The target is bacterial ribose 5-phosphate isomerase B.

Target sequence: MRIAIGSDHRGYLLKKYLKQRLREEGYVVYDFGTNSQDPCDYPQIAFPLSLAVRKGDFERGILICATGIGMSIAANKVKGIRAALCLSPETARLSREHNDANILILGGMLLKKENAEHICKVWLDSDFLNERHSRRLRQIEEFEERCQSG

Starting minibinder sequence: HSHMSKAQLRAQSKKEVAEIRKMMSEQLKKVLEDAKKEFKEEMAALKAKGDKKKMRKLLRDYRVEMRDMRKIFKELSQIIVAETRAKYERLAQ

Here is the predicted structure of the unmutated complex.
Amino acid sequence: MRIAIGSDHRGYLLKKYLKQRLREEGYVVYDFGTNSQDPCDYPQIAFPLSLAVRKGDFERGILICATGIGMSIAANKVKGIRAALCLSPETARLSREHNDANILILGGMLLKKENAEHICKVWLDSDFLNERHSRRLRQIEEFEERCQSG
Amino acid sequence: HSHMSKAQLRAQSKKEVAEIRKMMSEQLKKVLEDAKKEFKEEMAALKAKGDKKKMRKLLRDYRVEMRDMRKIFKELSQIIVAETRAKYERLAQ
Repeated sequence: MRIAIGSDHRGYLLKKYLKQRLREEGYVVYDFGTNSQDPCDYPQIAFPLSLAVRKGDFERGILICATGIGMSIAANKVKGIRAALCLSPETARLSREHNDANILILGGMLLKKENAEHICKVWLDSDFLNERHSRRLRQIEEFEERCQSG
Repeated sequence: HSHMSKAQLRAQSKKEVAEIRKMMSEQLKKVLEDAKKEFKEEMAALKAKGDKKKMRKLLRDYRVEMRDMRKIFKELSQIIVAETRAKYERLAQ
């Protein structure tokens, strides 16, 4: 499984930790930046990463900023992206099982690194259940298609 | 945007496209520099252990990553530029 990971400056240290841990687990992880704690604008990371996931270059993405809110807003503007801000292993599992999330969003100032790692592992190991959830996702997709022409 | 001339829109489109290409190129450079730094650090650790098999794998994986990221960023830049040009074409109508 190929994973895209990215952060702004406030998520940089957590991103660096998670990238190393995921690579140790055997994942192929490519880093979209940022590369330091110097201030940067989170959309400059979120948009290229989200487009790469949409295009199929990566099966999953992980985006990290201070709270996760900005990354969530930016990523979800990209058609076909279902970015989920997760604060717990349970919300991570549900975001996969019910919502087929293709990008995990983390708040680097809200999570201890060990908890964020646990959230990532649960999220990556959880499968979409289909069933009634597929119908609800189709409604989102149909709305996106109607709005893209504008 | 509703009152800009077609000539003004074309000039603004060219300016925005140039800015996008510069920004994507600069971000790619930063991404590649970080990957190179990490590669050197990991290689030094493997060299200290004398693990030649893992050293060869790390070099191969690094070369693949560098090639892939350049290709990915080139393709993403083309997508964003095309969307920007399409925006300005719609505004000019």

Nothing here has been measured: all structures and outcomes are computational predictions.

## Trial 1

What happens when the starting binder, the first template, receives E38K in helix 1 and E75Y in helix 2?

Result: Computed binding drops sharply, and the template is kept. Binder E38 forms salt bridges with target K19 and R23, while E75 pairs with target K55. The mutations remove both acids and put a lysine opposite positive charges, a likely source of repulsion. The variant cannot be placed reliably, so its contacts are unknown.

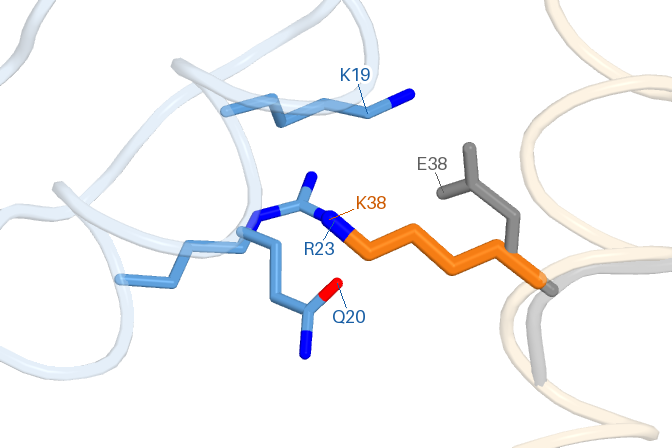
E38K laid onto the template's pose beside target K19, Q20 and R23, with the old side chain gray, the new one orange and target residues blue. The close-ups each come from a single predicted structure, whose polar contacts are dashed; the text goes by what most predictions agree on, which may be fewer bonds.

## Trial 2

How does the binder respond to M24R and Q27I in helix 1, with F73I in helix 2?

Result: The set is predicted to be severely damaging. Binder Q27 hydrogen bonds to the backbone of target F32 and Q44, whereas I27, with no polar side chain, rests against target P48. Position 73 loses its packing with target F32, and position 24 its faint touch on P48. Salt bridges from binder D34 to target K19 and binder D68 to target R2 also disappear. No single mutation can be blamed.

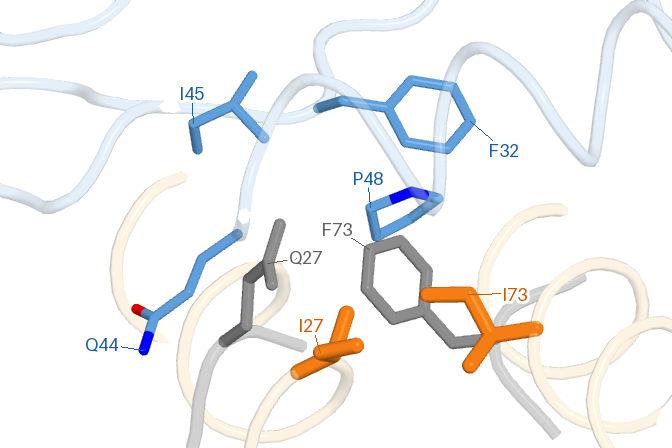
Q27I and F73I with target F32, Q44, I45 and P48.

## Trial 3

What does F73E do on its own?

Result: Computed binding goes down. The binder's phenylalanine lies against target F32, but glutamate finds no lasting partner, and binder D34 loses its salt bridge to target K19. A charged group is probably a poor substitute for a ring beside this aromatic surface.

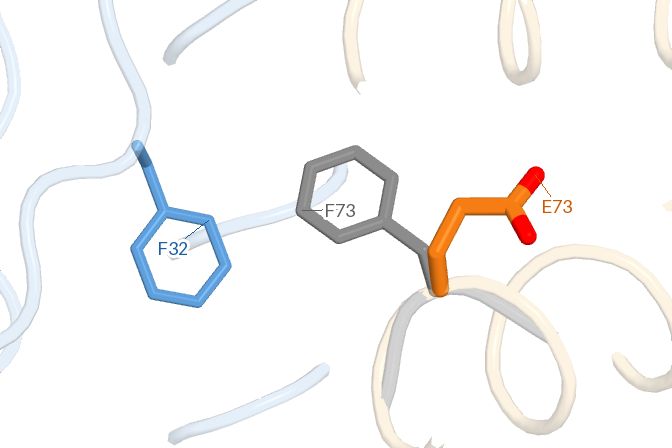
F73E beside target F32.

## Trial 4

Does L76F, in helix 2, change the prediction?

Result: The mutation is predicted to be tolerated, and the template stays. Binder L76 contacts target P48, L51 and A52; phenylalanine trades A52 for F47. Any gain may be offset elsewhere, as binder Q27, E65 and I80 lose their respective links to target F32, R23 and L51.

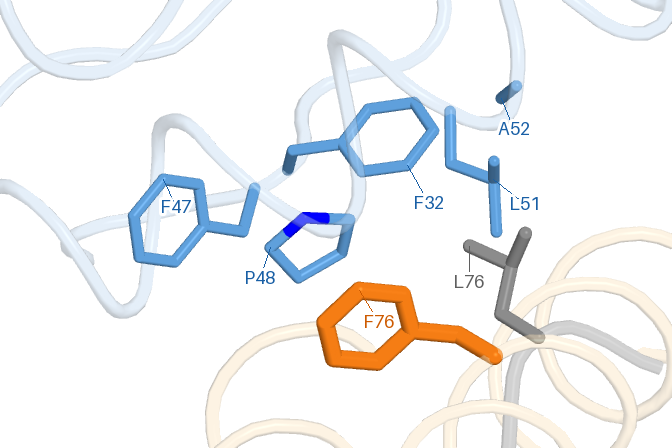
L76F among target F32, F47, P48, L51 and A52.

## Trial 5

What follows from placing serines in helix 1 with Q27S and K30S?

Result: Computed binding holds about level, and neither mutation is kept. Binder S27 only grazes target Q44 and P48, without glutamine's hydrogen bonds to the target backbone, and S30 gives up a faint contact with target N35. Binder D34 and E38 lose salt bridges to target K19 and R23 respectively, while L76 reaches target K55. The contacts do not explain why these losses cost so little.

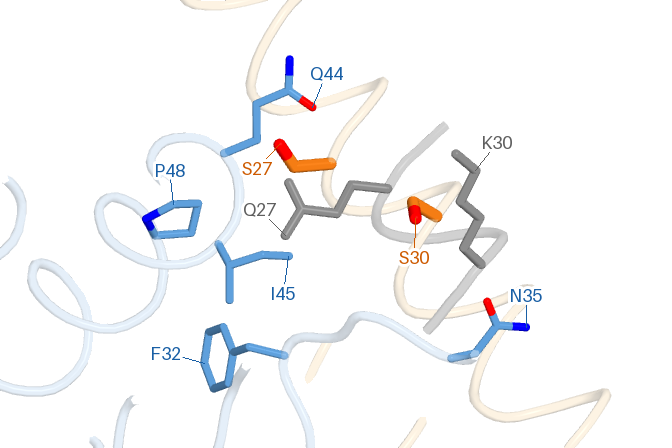
Q27S and K30S with target F32, N35, Q44, I45 and P48.

## Trial 6

How does L76V fare in helix 2?

Result: Computed binding rises greatly, and this variant becomes the template. Valine keeps leucine's contacts with target P48, L51 and A52 and adds K55, while binder I79 now meets target L51. Its compact, branched shape may let the helix settle more snugly. Size alone is an incomplete explanation, since the larger phenylalanine does about as well as leucine.

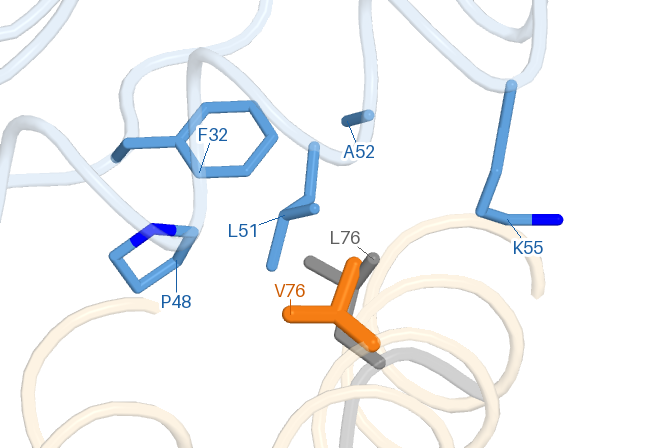
L76V among target F32, P48, L51, A52 and K55.

## Trial 7

What is the effect of D68L, also in helix 2?

Result: It is predicted to be damaging. Binder D68 makes a salt bridge with target R2, and both hydrogen bonds to and leans against target Y30. Leucine preserves only the packing, which suggests that the polar interactions matter here.

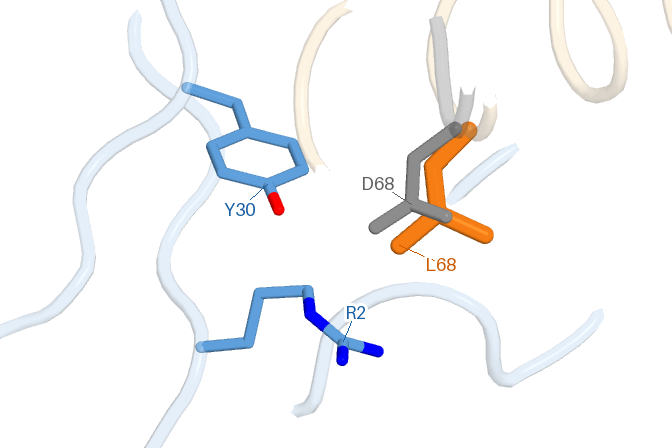
D68L beside target R2 and Y30.

## Trial 8

What comes of adding acids with Q8E in helix 1 and K52E in helix 2?

Result: Computed binding is essentially unchanged, and the template stays. Neither binder position holds a contact with the target before or after, so the added negative charge probably lies too far away to matter.

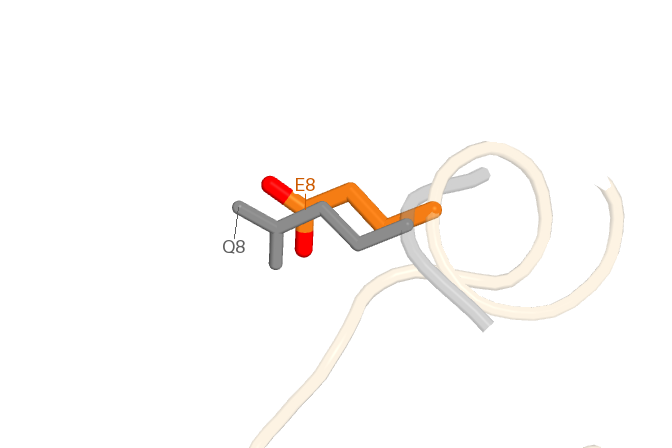
Q8E, with no target residue near enough to draw.

## Trial 9

How do D34P in helix 1 and M69V and F73L in helix 2 act together?

Result: Computed binding falls steeply. Binder P34 still touches target N35 but lacks aspartate's salt bridge to target K19, and proline may distort the helix. Binder V69 keeps target Y30 but loses F32, which L73 still reaches. Binder I72 also leaves F32, and Q27 loses its hydrogen bond to the backbone of target Q44. Helix strain and thinner packing could both contribute.

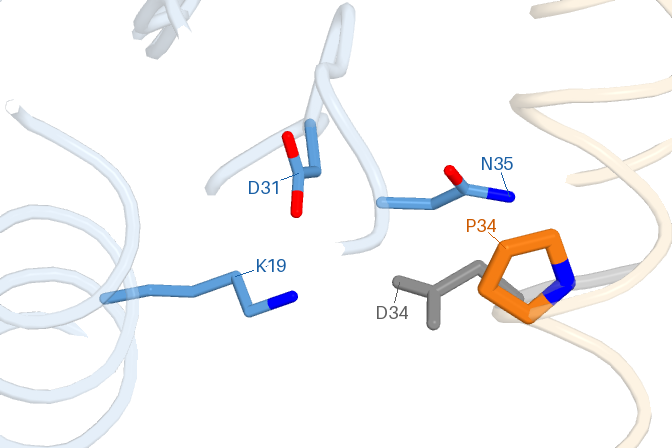
D34P near target K19, D31 and N35.

## Trial 10

What does the helix 2 mutation E83S do?

Result: It is predicted to be tolerated, but is not carried forward. Binder E83 forms a salt bridge with target R54, while serine makes no stable contact. That charge pair apparently contributes little, perhaps because water competes for both partners.

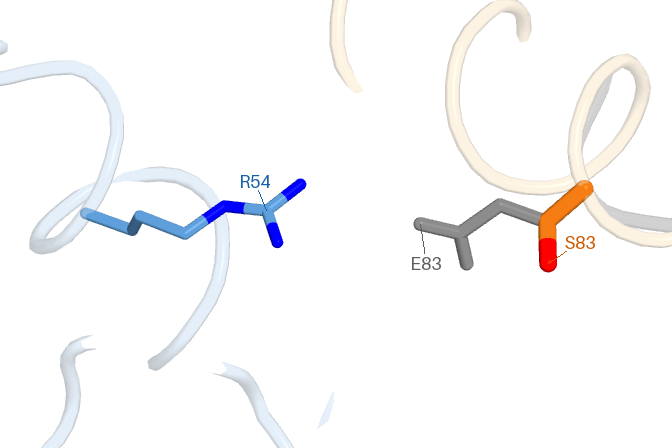
E83S beside target R54.

## Trial 11

What happens when helix 1 receives E33K, D34G and E42K?

Result: The combination is predicted to be advantageous and becomes the template. Glycine removes binder D34's salt bridge with target K19, but also its close approach to negatively charged target D31. Binder K33 and G34 only brush target N35, while K30 gains a backbone hydrogen bond with it and F73 gains packing with target P48. These changes may outweigh binder K42's new proximity to positive target R23 and Q27's lost hydrogen bond to target Q44. No one mutation can take the credit.

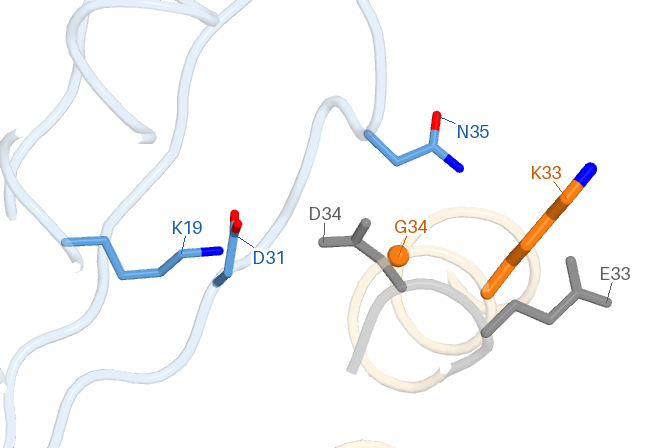
D34G and E33K near target K19, D31 and N35.

## Trial 12

How does the template respond to K33G in helix 1 and F73R in helix 2?

Result: Computed binding declines. Binder G33 loses a light touch on target N35, and R73 keeps target F32 but loses P48. Binder I72 and I79 separate from target F32 and K55 respectively, and Q27 shifts its hydrogen bond from target F32 to Q44. A charge in the hydrophobic patch may be costly, as may consecutive glycines in a helix.

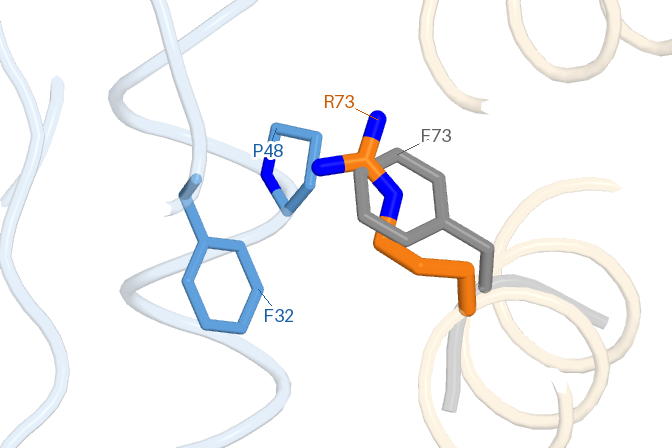
F73R beside target F32 and P48.

## Trial 13

What is the joint effect of Q27M in helix 1 and E65D and M69R in helix 2?

Result: They are predicted to be highly damaging. No dependable bound arrangement emerges, so any explanation rests on the old contacts. Methionine cannot reproduce binder Q27's hydrogen bond to the backbone of target F32, the shorter D65 may fail to reach target R23, and R69 brings charge where methionine covers target Y30 and F32.

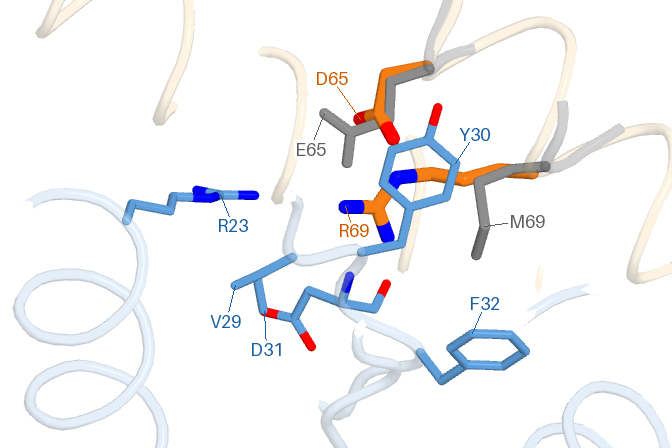
M69R and E65D laid onto the template's pose, with target R23, V29, Y30, D31 and F32.

## Trial 14

How do D51K in the binder's loop and I80W in helix 2 fare?

Result: Computed binding goes up, and both mutations enter the template. Binder I80 contacts target L51; tryptophan keeps that contact and extends to target F47, although binder V76 loses target P48. Binder position 51 has no lasting target contact in either form. The broad ring is therefore the likelier cause, though it is not tested alone.

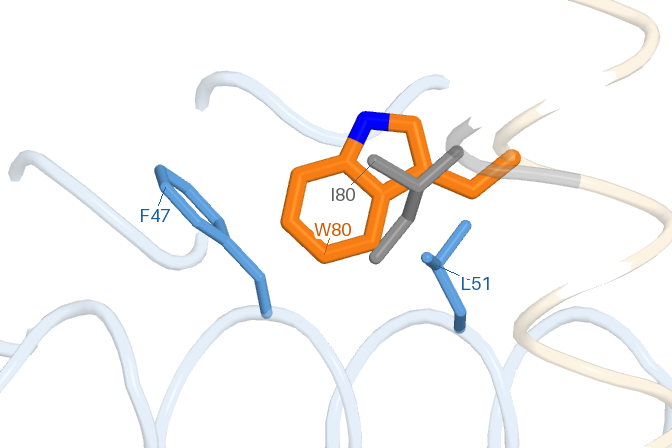
I80W beside target F47 and L51.

## Trial 15

What do E75L, E83R and R90A do along helix 2?

Result: Together they lower computed binding. Binder E75 and E83 give up salt bridges to target K55 and R54 respectively, and R83 merely skims target K79. Alanine removes binder R90's hydrogen bond to the backbone of target Q148. Since E83S is tolerated, the cost more plausibly comes from position 75, position 90 or the reversed charge at 83.

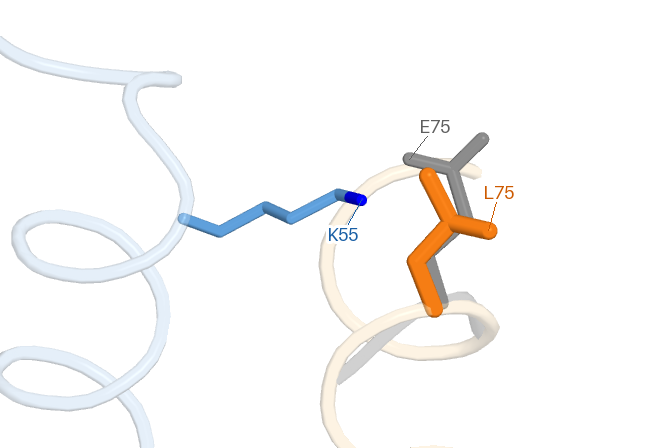
E75L beside target K55.

## Trial 16

Does V64I, in helix 2, alter the outcome?

Result: Computed binding hardly moves, and the template stays. Valine and isoleucine both make only glancing contact with target Y30, so the extra carbon seems to add little useful surface.

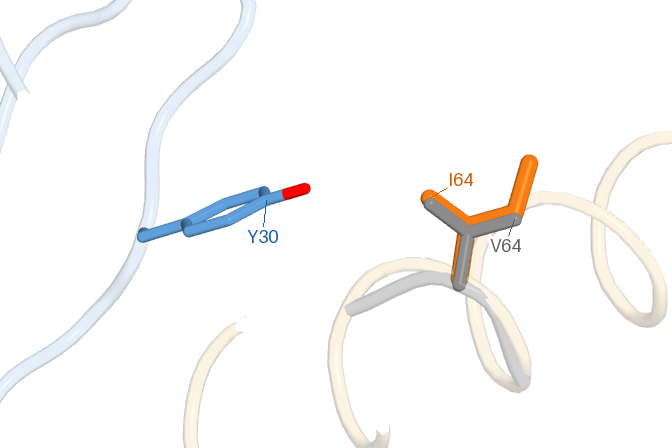
V64I near target Y30.

## Trial 17

What happens with Q8E in helix 1 and V81I in helix 2?

Result: The pair is predicted to be tolerated, with no clear gain, and is not kept. Neither binder position engages the target steadily with either side chain, consistent with the neutral outcome.

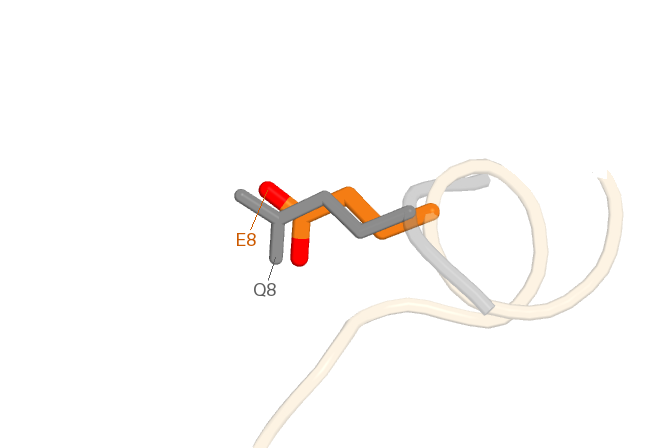
Q8E, with no target residue within drawing range.

## Trial 18

How does helix 2 take M69S and F73Y?

Result: The pair is predicted to be damaging. Binder S69 adds a hydrogen bond to target Y30 but loses F32, and Y73 keeps F32 but loses target P48. Binder E65 detaches from target R23 and Y30, and Q27 exchanges target F32 for Q44. New packing of binder I72 on target Y30 and V76 on target P48 apparently cannot make up for these losses.

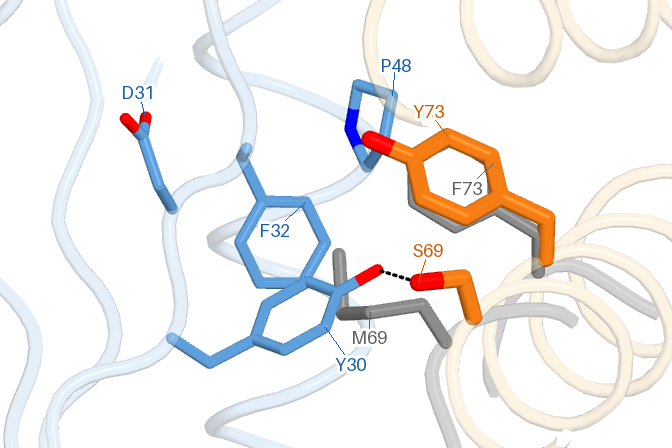
M69S and F73Y with target Y30, D31, F32 and P48.

## What the target wants

The best design is the template from trial 14. It carries E33K, D34G, E42K, D51K, L76V and I80W, and its computed binding is far above that of the start.

Final sequence: HSHMSKAQLRAQSKKEVAEIRKMMSEQLKKVLKGAKKEFKEKMAALKAKGKKKKMRKLLRDYRVEMRDMRKIFKEVSQIWVAETRAKYERLAQ

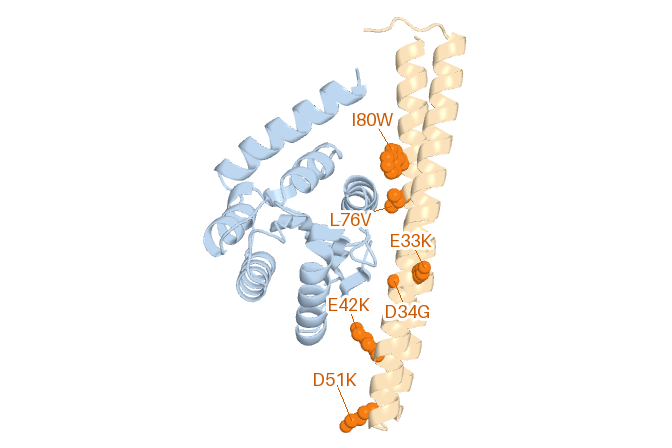
The final complex, with the target pale blue, the binder pale orange and side chains that differ from the start as orange spheres.

The predictions favor a hydrophobic center. Binder V31, M69, I72 and F73 gather around target F32, with methionine preferred at 69 and phenylalanine at 73. Every variant replacing either fares worse, although only F73E is tested alone. Against target L51 and A52, a compact valine at binder position 76 gives the clearest single gain, and a large aromatic at 80 appears to suit target F47 and L51.

Around this center, the predictions favor acids at binder positions 38 and 65, facing the target's K19 and R23 patch, and at 75, facing target K55. Aspartate at 68 supplies a hydrogen bond to target Y30. The salt bridges from binder positions 34 and 83 appear dispensable, and the mutations tried at 8, 52, 64 and 81 matter little.

The predictions argue against charged or polar side chains at binder positions 69 and 73, and against leucine at 68. With less certainty, since these changes come in combinations, they also disfavor lysine at 38 and proline at 34.